A target tyrosine lies at the heart of this site, within reach of both helices of the starting binder, with two arginines and a patch of hydrophobic side chains nearby. The target is a YhcG N-terminal domain-containing protein from Melaminivora suipulveris, and the binder is a 66-residue minibinder. All structures and binding outcomes here are computed predictions, and none comes from an assay.

Target sequence: MATDVLGHRHPEAALLGELRELIAQARQHVAQTANSTLTLLYWRVGTRIQREVLQDGRADYGAQIVATVSRQLVREYGQGFGVRSLRRMIQFAEGFADEAVAATLARVRKSAPGGFGDA

Starting binder: SMTLPEQLQEAIEQTLAWRKRGGDLVDEEEAGNTSAENRRKIEEAGNRSDAAMDQMFAVVAKLVAQ

Computed backbone of the complex, before any changes:
């Protein structure tokens, strides 16, 4: 309960404080879930492109497919899938197994302040 | 000092913020602002977005290693 300068209690202030905290916690949880999802997306995009390149085996195919996929994804989803970004996702995917990345991001999401935790 | 999850959140926010800034500047170029200054701002926004993305992946690497 907040008290004004005259000592009067303002019961709506305690309610507002609790509601603000609840809203902030939910917003942080949503942000961390989005962060984990985006990171995992980038890893899986990189892995899928890397697998495509390796299946063909031609060196020029890798550069061609990245440029072609980038042009179409940029049209549909924006600059986050430019050639430079896709190359970074591929390099990221080369460093880790899917299960390690997914497990790590799940731990980060669960430990985020303001999350709903185990739900 | 920032924890690794906080560093990850910051790196993602910076990646997206610079990407949005770059897109807005490209929209200005398509609307007619072809100045050298606007072109430099587009390049800088792209470079900053790339650096933040590199930081994002570096932080994930540290988290995986824990």
């Amino acid at each position: 309960m907040a008290t004004d300068v005259l000592g009067h209690r303002h019961p709506e202030a305690a309610l507002l404080g609790e509601l603000r905290e609840l809203i902030a916690q939910a917003r942080q949880h949503v942000a961390q879930t989005a962060n984990s999802t985006l990171t995992l997306l980038y890893w899986r995009v990189g892995t899928r492109i890397q697998r495509e390149v390796l299946q063909d085996g031609r060196a020029d195919y890798g550069a061609q497919i990245v440029a072609t996929v980038s042009r179409q994804l940029v049209r549909e989803y924006g600059q986050g899938f430019g050639v430079r970004s896709l190359r970074r996702m591929i390099q990221f995917a080369e460093g880790f197994a899917d299960e390690a990345v997914a497990a790590t991001l799940a731990r980060v999401r669960k430990s985020a302040p303001g999350g709903f935790g185990d739900a | 000092s920032m924890t690794l999850p906080e560093q990850l959140q910051e790196a993602i926010e910076q990646t997206l913020a610079w990407r949005k800034r770059g897109g807005d500047l490209v929209d200005e170029e398509e609307a007619g602002n072809t100045s050298a200054e606007n072109r430099r701002k587009i390049e800088e926004a792209g470079n900053r977005s790339d650096a933040a993305m590199d930081q994002m992946f570096a932080v994930v690497a540290k988290l995986v290693a824990q």

Binder helix 1 runs past target Q32, N35 and Y42. Helix 2 sets aspartates against target R84 and R88, and hydrophobic side chains against target Y42, M89, F92 and F96. Each variant mutates the parent, meaning the best binder so far, and is compared with it.

## Variant 1: T3S, Q9N

T3 sits in a loop with no lasting target contact, while Q9 on helix 1 hydrogen bonds to target Q28 and Q32. The variant scores below the parent. S3 remains unengaged, and the shorter N9 bonds to target N35 instead, possibly a poor trade.

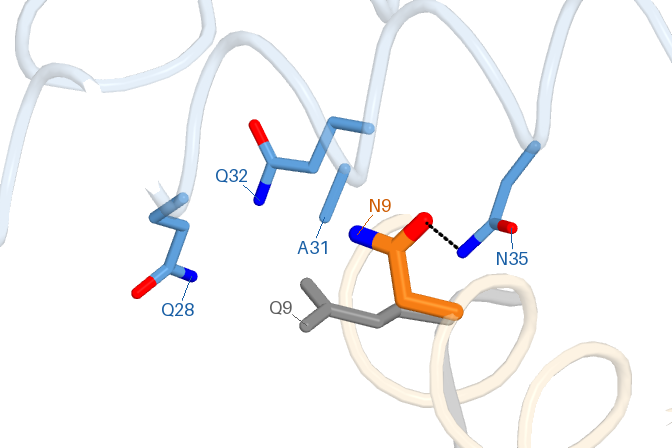
Q9N beside target Q28, Q32 and N35, with the old side chain gray, the new one orange and target residues blue. The close-ups each come from a single predicted structure, whose polar contacts are dashed; the text goes by what most predictions agree on, which may be fewer bonds.

## Variant 2: I12K, D54E, L63M, V64T

I12 on helix 1 rests against target N35. On helix 2, D54 pairs with target R88, L63 meets target V108, and V64 covers target F96 and T104. Predicted affinity is far lower, and the complex has no reliable placement. Making two hydrophobic contact residues polar may contribute.

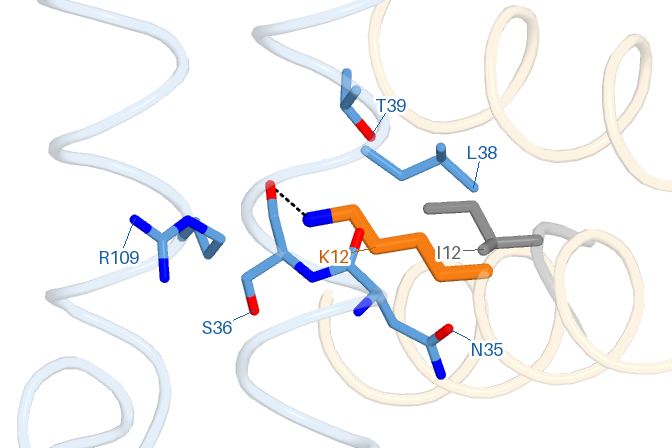
I12K near target N35, L38, T39 and R109.

## Variant 3: L8F

L8 on helix 1 only grazes target T39 and L105. The variant is a better predicted binder and becomes the parent. F8 lies against target S36, T39, L105 and V108, so the larger ring probably fills space that leucine leaves open. Binder Q9 and E13 also gain hydrogen bonds to target N35.

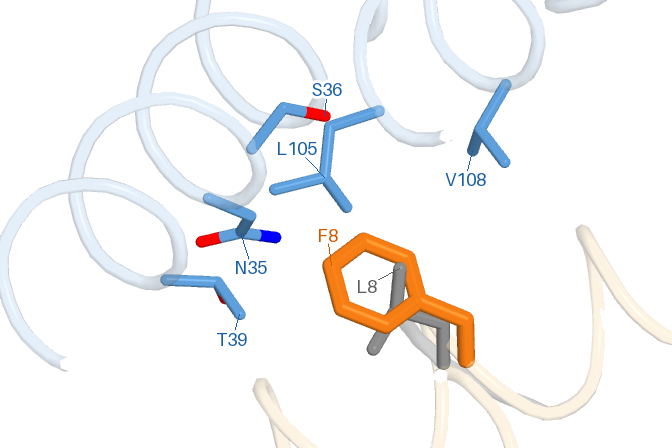
L8F among target S36, T39, L105 and V108.

## Variant 4: R19E

R19 on helix 1 hydrogen bonds to target Y42 and leans on the target loop at Q79 and G80. With this charge reversal, the design is predicted to bind far more weakly. Of those partners, E19 keeps only G80. The region may favor a long, positively charged hydrogen bond donor, which glutamate cannot supply.

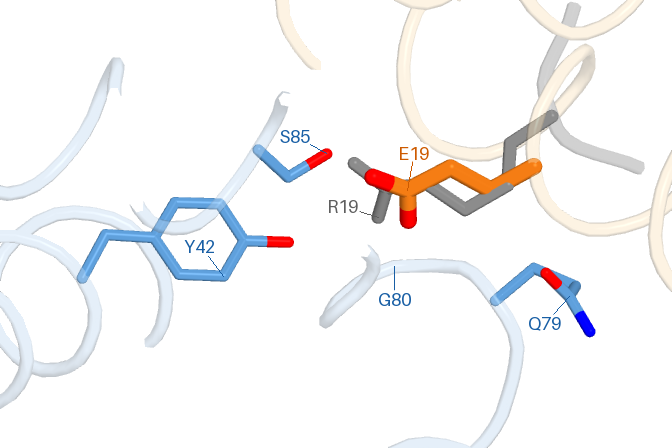
R19E beside target Y42, Q79 and G80.

## Variant 5: S49R

S49 on helix 2 has no persistent partner on the target. The variant scores far below the parent, and its binding geometry is uncertain. One possibility is that the new arginine crowds or repels binder R19 and target R84.

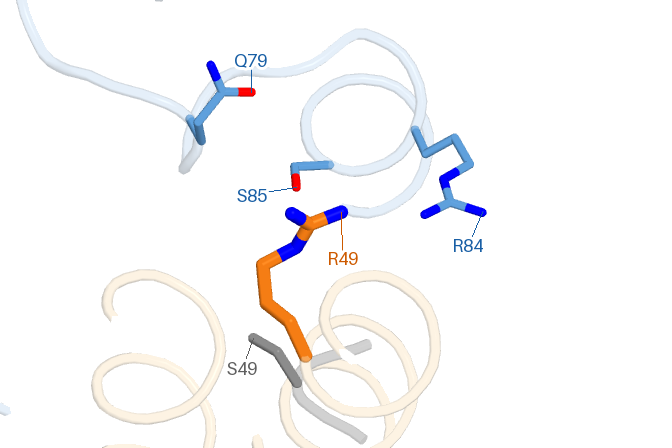
S49R near target Q79, R84 and S85.

## Variant 6: Q9N, N47Q, F57M, L63E

Q9 touches target Q32 and N35. On helix 2, N47 bonds to target R84, F57 nestles among target Y42, R88, M89 and F92, and L63 meets target T104 and V108. The result is a much poorer predicted binder with no dependable arrangement. Losing the aromatic ring and charging a hydrophobic contact are both plausible causes.

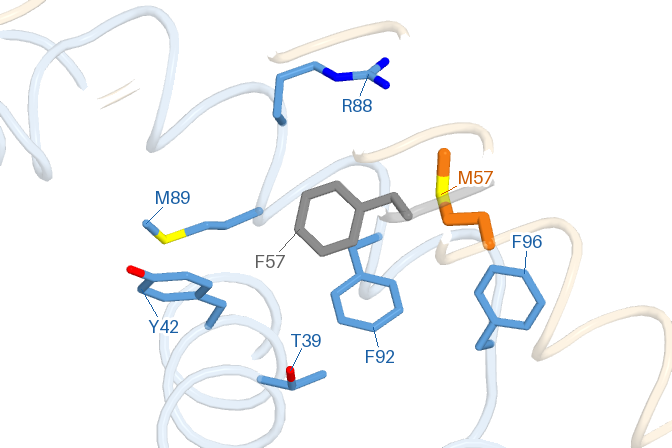
F57M among target Y42, R88, M89 and F92.

## Variant 7: M56Q

M56 on helix 2 lies against target T39. Predicted affinity is about the same, so the parent stays. Q56 hydrogen bonds to that threonine, while binder E13 loses its bond to target N35. A polar contact seems to serve about as well as a hydrophobic one here.

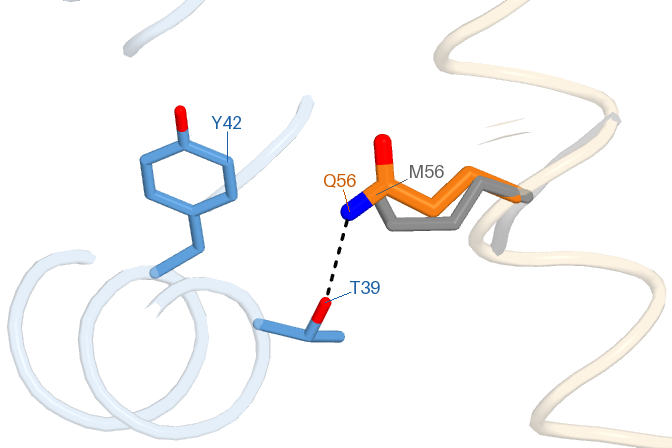
M56Q beside target T39 and Y42.

## Variant 8: L16V, R19Y, D50E, L63F

On helix 1, L16 touches target L38, and R19 reaches target Y42, Q79 and G80. On helix 2, D50 bridges target R84 and R88, and L63 meets target T104 and V108. The variant scores far below the parent. It cannot be placed with confidence, so the contacts do not reveal which mutation is responsible.

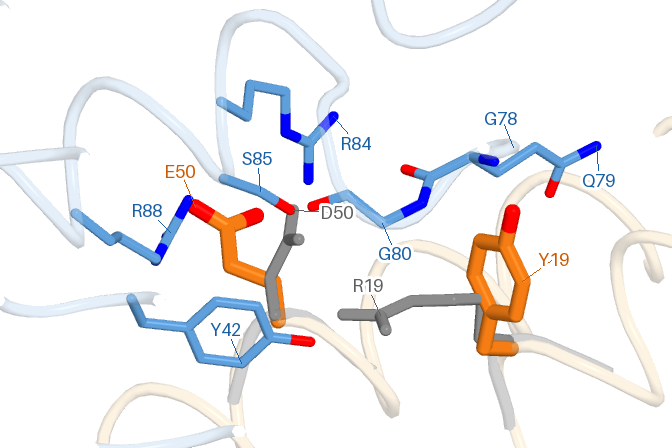
R19Y and D50E laid onto the parent's pose, near target Y42, G80, R84 and R88.

## Variant 9: F8L, Q9N, R19D, A52Y

F8 sits among target S36, T39, L105 and V108, Q9 meets target Q32 and N35, and R19 bonds to target Y42. A52 on helix 2 has no regular partner. Predicted affinity is much lower. L8 makes only glancing contact, and D19 bonds to the backbone of target Q79 and G80 but misses the tyrosine. N9 keeps its partners and Y52 finds none. The losses at positions 8 and 19 agree with the earlier single mutations.

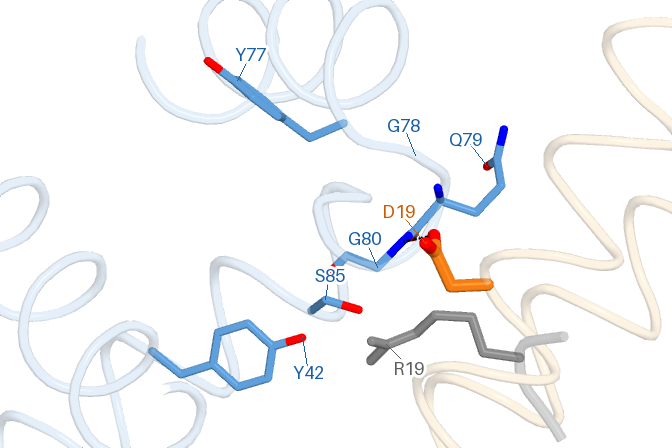
R19D near target Y42, Q79 and G80.

## Variant 10: R19E, N47D

R19 hydrogen bonds to target Y42, and N47 to target R84. The pair is predicted to bind much more weakly, with no settled geometry. An aspartate could attract target R84, but any such gain apparently fails to offset removing the binder's arginine.

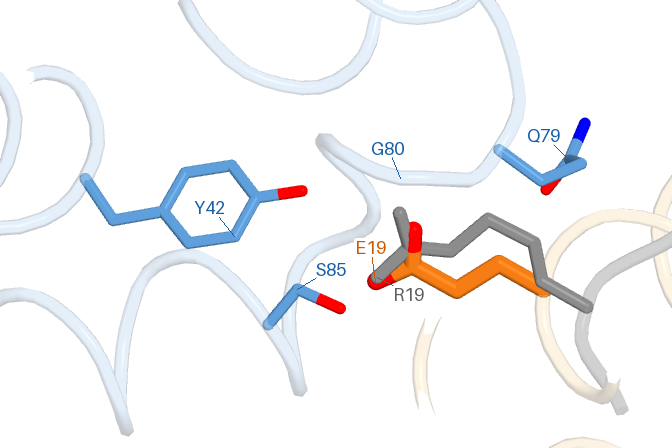
R19E with target Y42, Q79, G80 and S85.

## Variant 11: Q9D, R19E, G46A, S49R

Q9 contacts target Q32 and N35, and R19 contacts target Y42, Q79 and G80. On helix 2, G46 brushes target R84 and S49 is unengaged. This variant scores above the parent, and all four mutations carry forward.

D9 keeps the bond to target N35 and adds a salt bridge to target R109. E19 bonds to the backbone of target G80, and R49 bonds to target S85 despite the nearby positive charge of target R84. A46 still makes little contact, while binder E43 gains a salt bridge to target R84.

R19E and S49R each score far below the parent alone, so they may compensate for each other: the binder keeps one arginine in this region, now supplied by the other helix. The contributions of Q9D and G46A cannot be separated from that exchange.

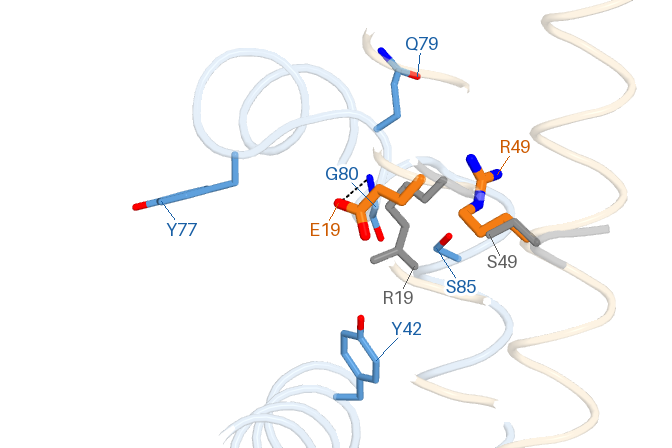
R19E and S49R near target Y42, Q79, G80 and S85.

## Variant 12: N47D, M56Q

N47 hydrogen bonds to target R84, and M56 now rests on target Y42. The variant is predicted to bind more tightly and becomes the parent. D47 forms a salt bridge with target R84, and Q56 bonds to target T39 while staying against the tyrosine. The earlier neutral result for M56Q suggests the new charge pair matters more, but that result comes from a different parent.

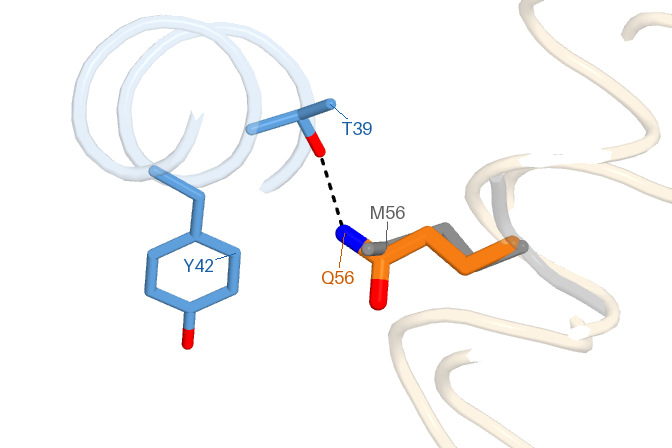
M56Q with target T39 and Y42.

## Variant 13: F57K

F57 is surrounded by target Y42, R88, M89 and F92. Lysine here gives a far poorer predicted binder, without a trustworthy model of the complex. It likely sacrifices aromatic packing while forcing a positive charge into a largely hydrophobic pocket beside an arginine.

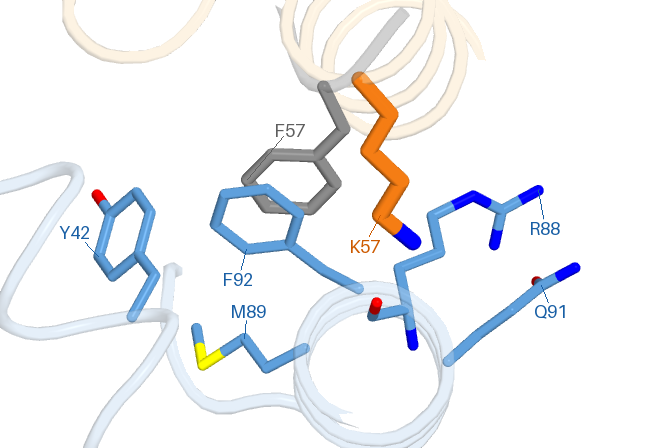
F57K laid onto the parent's pose, among target Y42, R88, M89 and F92.

## Variant 14: P5G, D9N, R49E, D50Y

P5, early in helix 1, touches target V108. D9 pairs with target R109, R49 bonds to target S85, and D50 bridges target R84 and R88. Predicted affinity is far lower, and the binder's position is unresolved. Removing two acids that face target arginines may be costly, as may placing E49 near binder E19.

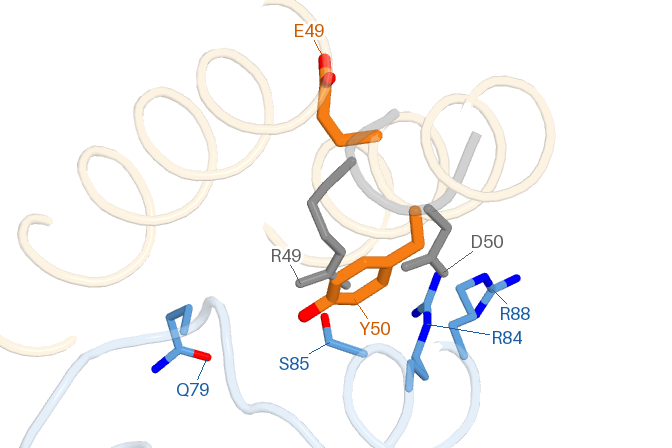
D50Y and R49E laid onto the parent's pose, near target R84, S85 and R88.

## Variant 15: I12K, R49M, V60A, V64D

I12 meets target N35 and R49 bonds to target S85. Late in helix 2, V60 touches target F92, and V64 touches target F96 and T104. The variant scores far below the parent and has no clear binding mode. Shrinking one valine and charging the other probably suits the aromatic patch poorly, though neither change is isolated.

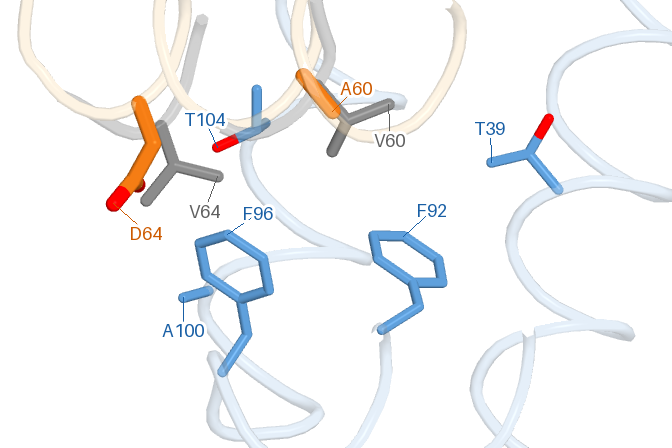
V64D and V60A laid onto the parent's pose, near target F92, F96 and T104.

## Variant 16: L16V, F57V

L16 rests on target L38, and F57 fills the pocket of target Y42, R88, M89 and F92. With two valines, the design is predicted to bind far more weakly. V16 scarcely reaches target L38, and V57 retains only target F92. Hydrophobic character without enough bulk appears insufficient, and valine is also less comfortable in a helix.

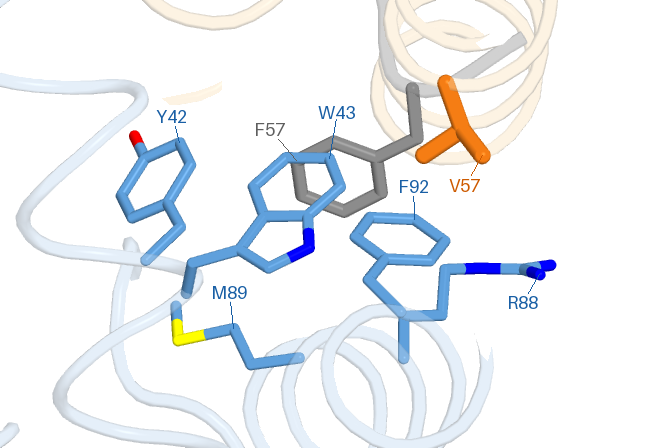
F57V among target Y42, R88, M89 and F92.

## Variant 17: D9E, E19F, D47E, A61E

D9 and D47 pair with target R109 and R84, respectively. E19 touches target G80, and A61 on helix 2 sits against target F96. This is a much poorer predicted binder, with an uncertain interface. A charge against the phenylalanine is a likely liability, and the longer acids may fit their partners less well.

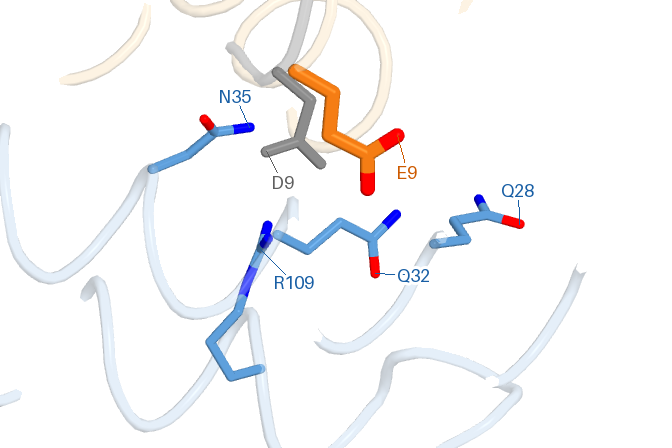
D9E laid onto the parent's pose, near target Q32, N35 and R109.

## Variant 18: E19R, R49Q, M53Q, L63I

E19 touches target G80, R49 bonds to target S85, and M53 on helix 2 lies across target S85 and R88. L63 meets target V108 and makes a backbone hydrogen bond to target R107. Predicted affinity is much lower, and no reliable pose emerges. Returning the arginine to position 19 resembles the earlier parents, so suspicion falls tentatively on the new Q49, Q53 or I63.

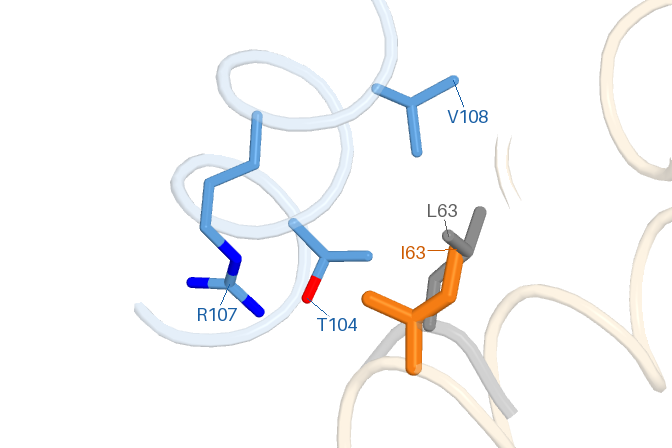
L63I beside target T104, R107 and V108.

## Variant 19: E13D, R49K, A61G, L63T

E13 on helix 1 bonds to target N35 and R49 to target S85. A61 touches target F96, and L63 touches target R107 and V108. The variant scores far below the parent. D13 loses its partner, G61 hardly reaches the phenylalanine, and T63 settles against target T104 and R107. K49 bonds to target S85 and the backbone of target G80, while binder D9 loses its salt bridge. Several small losses may add up.

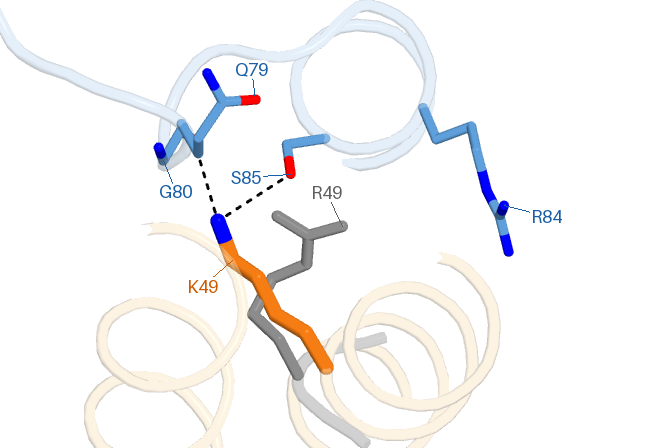
R49K near target G80, R84 and S85.

## The resulting design

Variant 12 is the best overall and is a far better predicted binder than the start. It carries L8F, Q9D, R19E, G46A, N47D, S49R and M56Q.

Final binder: SMTLPEQFDEAIEQTLAWEKRGGDLVDEEEAGNTSAENRRKIEEAADRRDAAMDQQFAVVAKLVAQ

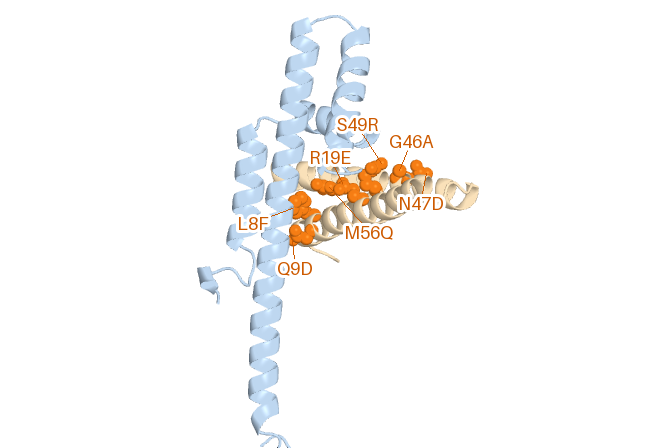
The whole final complex, with the target pale blue, the binder pale orange and side chains that differ from the start as orange spheres.

## What this target wants

The predictions favor an aromatic anchor on each helix, both supported by single mutations: F8 against target T39 and L105, and F57 among target Y42, R88, M89 and F92. Hydrophobic side chains at binder positions 12, 16, 53, 60, 61, 63 and 64 extend the interface, although the evidence for them comes from combined mutations.

The favored designs also meet target arginines with acids: D9 faces target R109, while E43, D47, D50 and D54 gather around target R84 and R88. Position 56 accepts methionine or glutamine. Near target G80 and S85, the predictions favor one binder arginine, either R19 with S49 or R49 with E19, so these positions are best designed together.

Changes to avoid are those that accompany lower predicted affinity: smaller anchors, charged side chains facing hydrophobic patches, and arginine at both or neither of positions 19 and 49.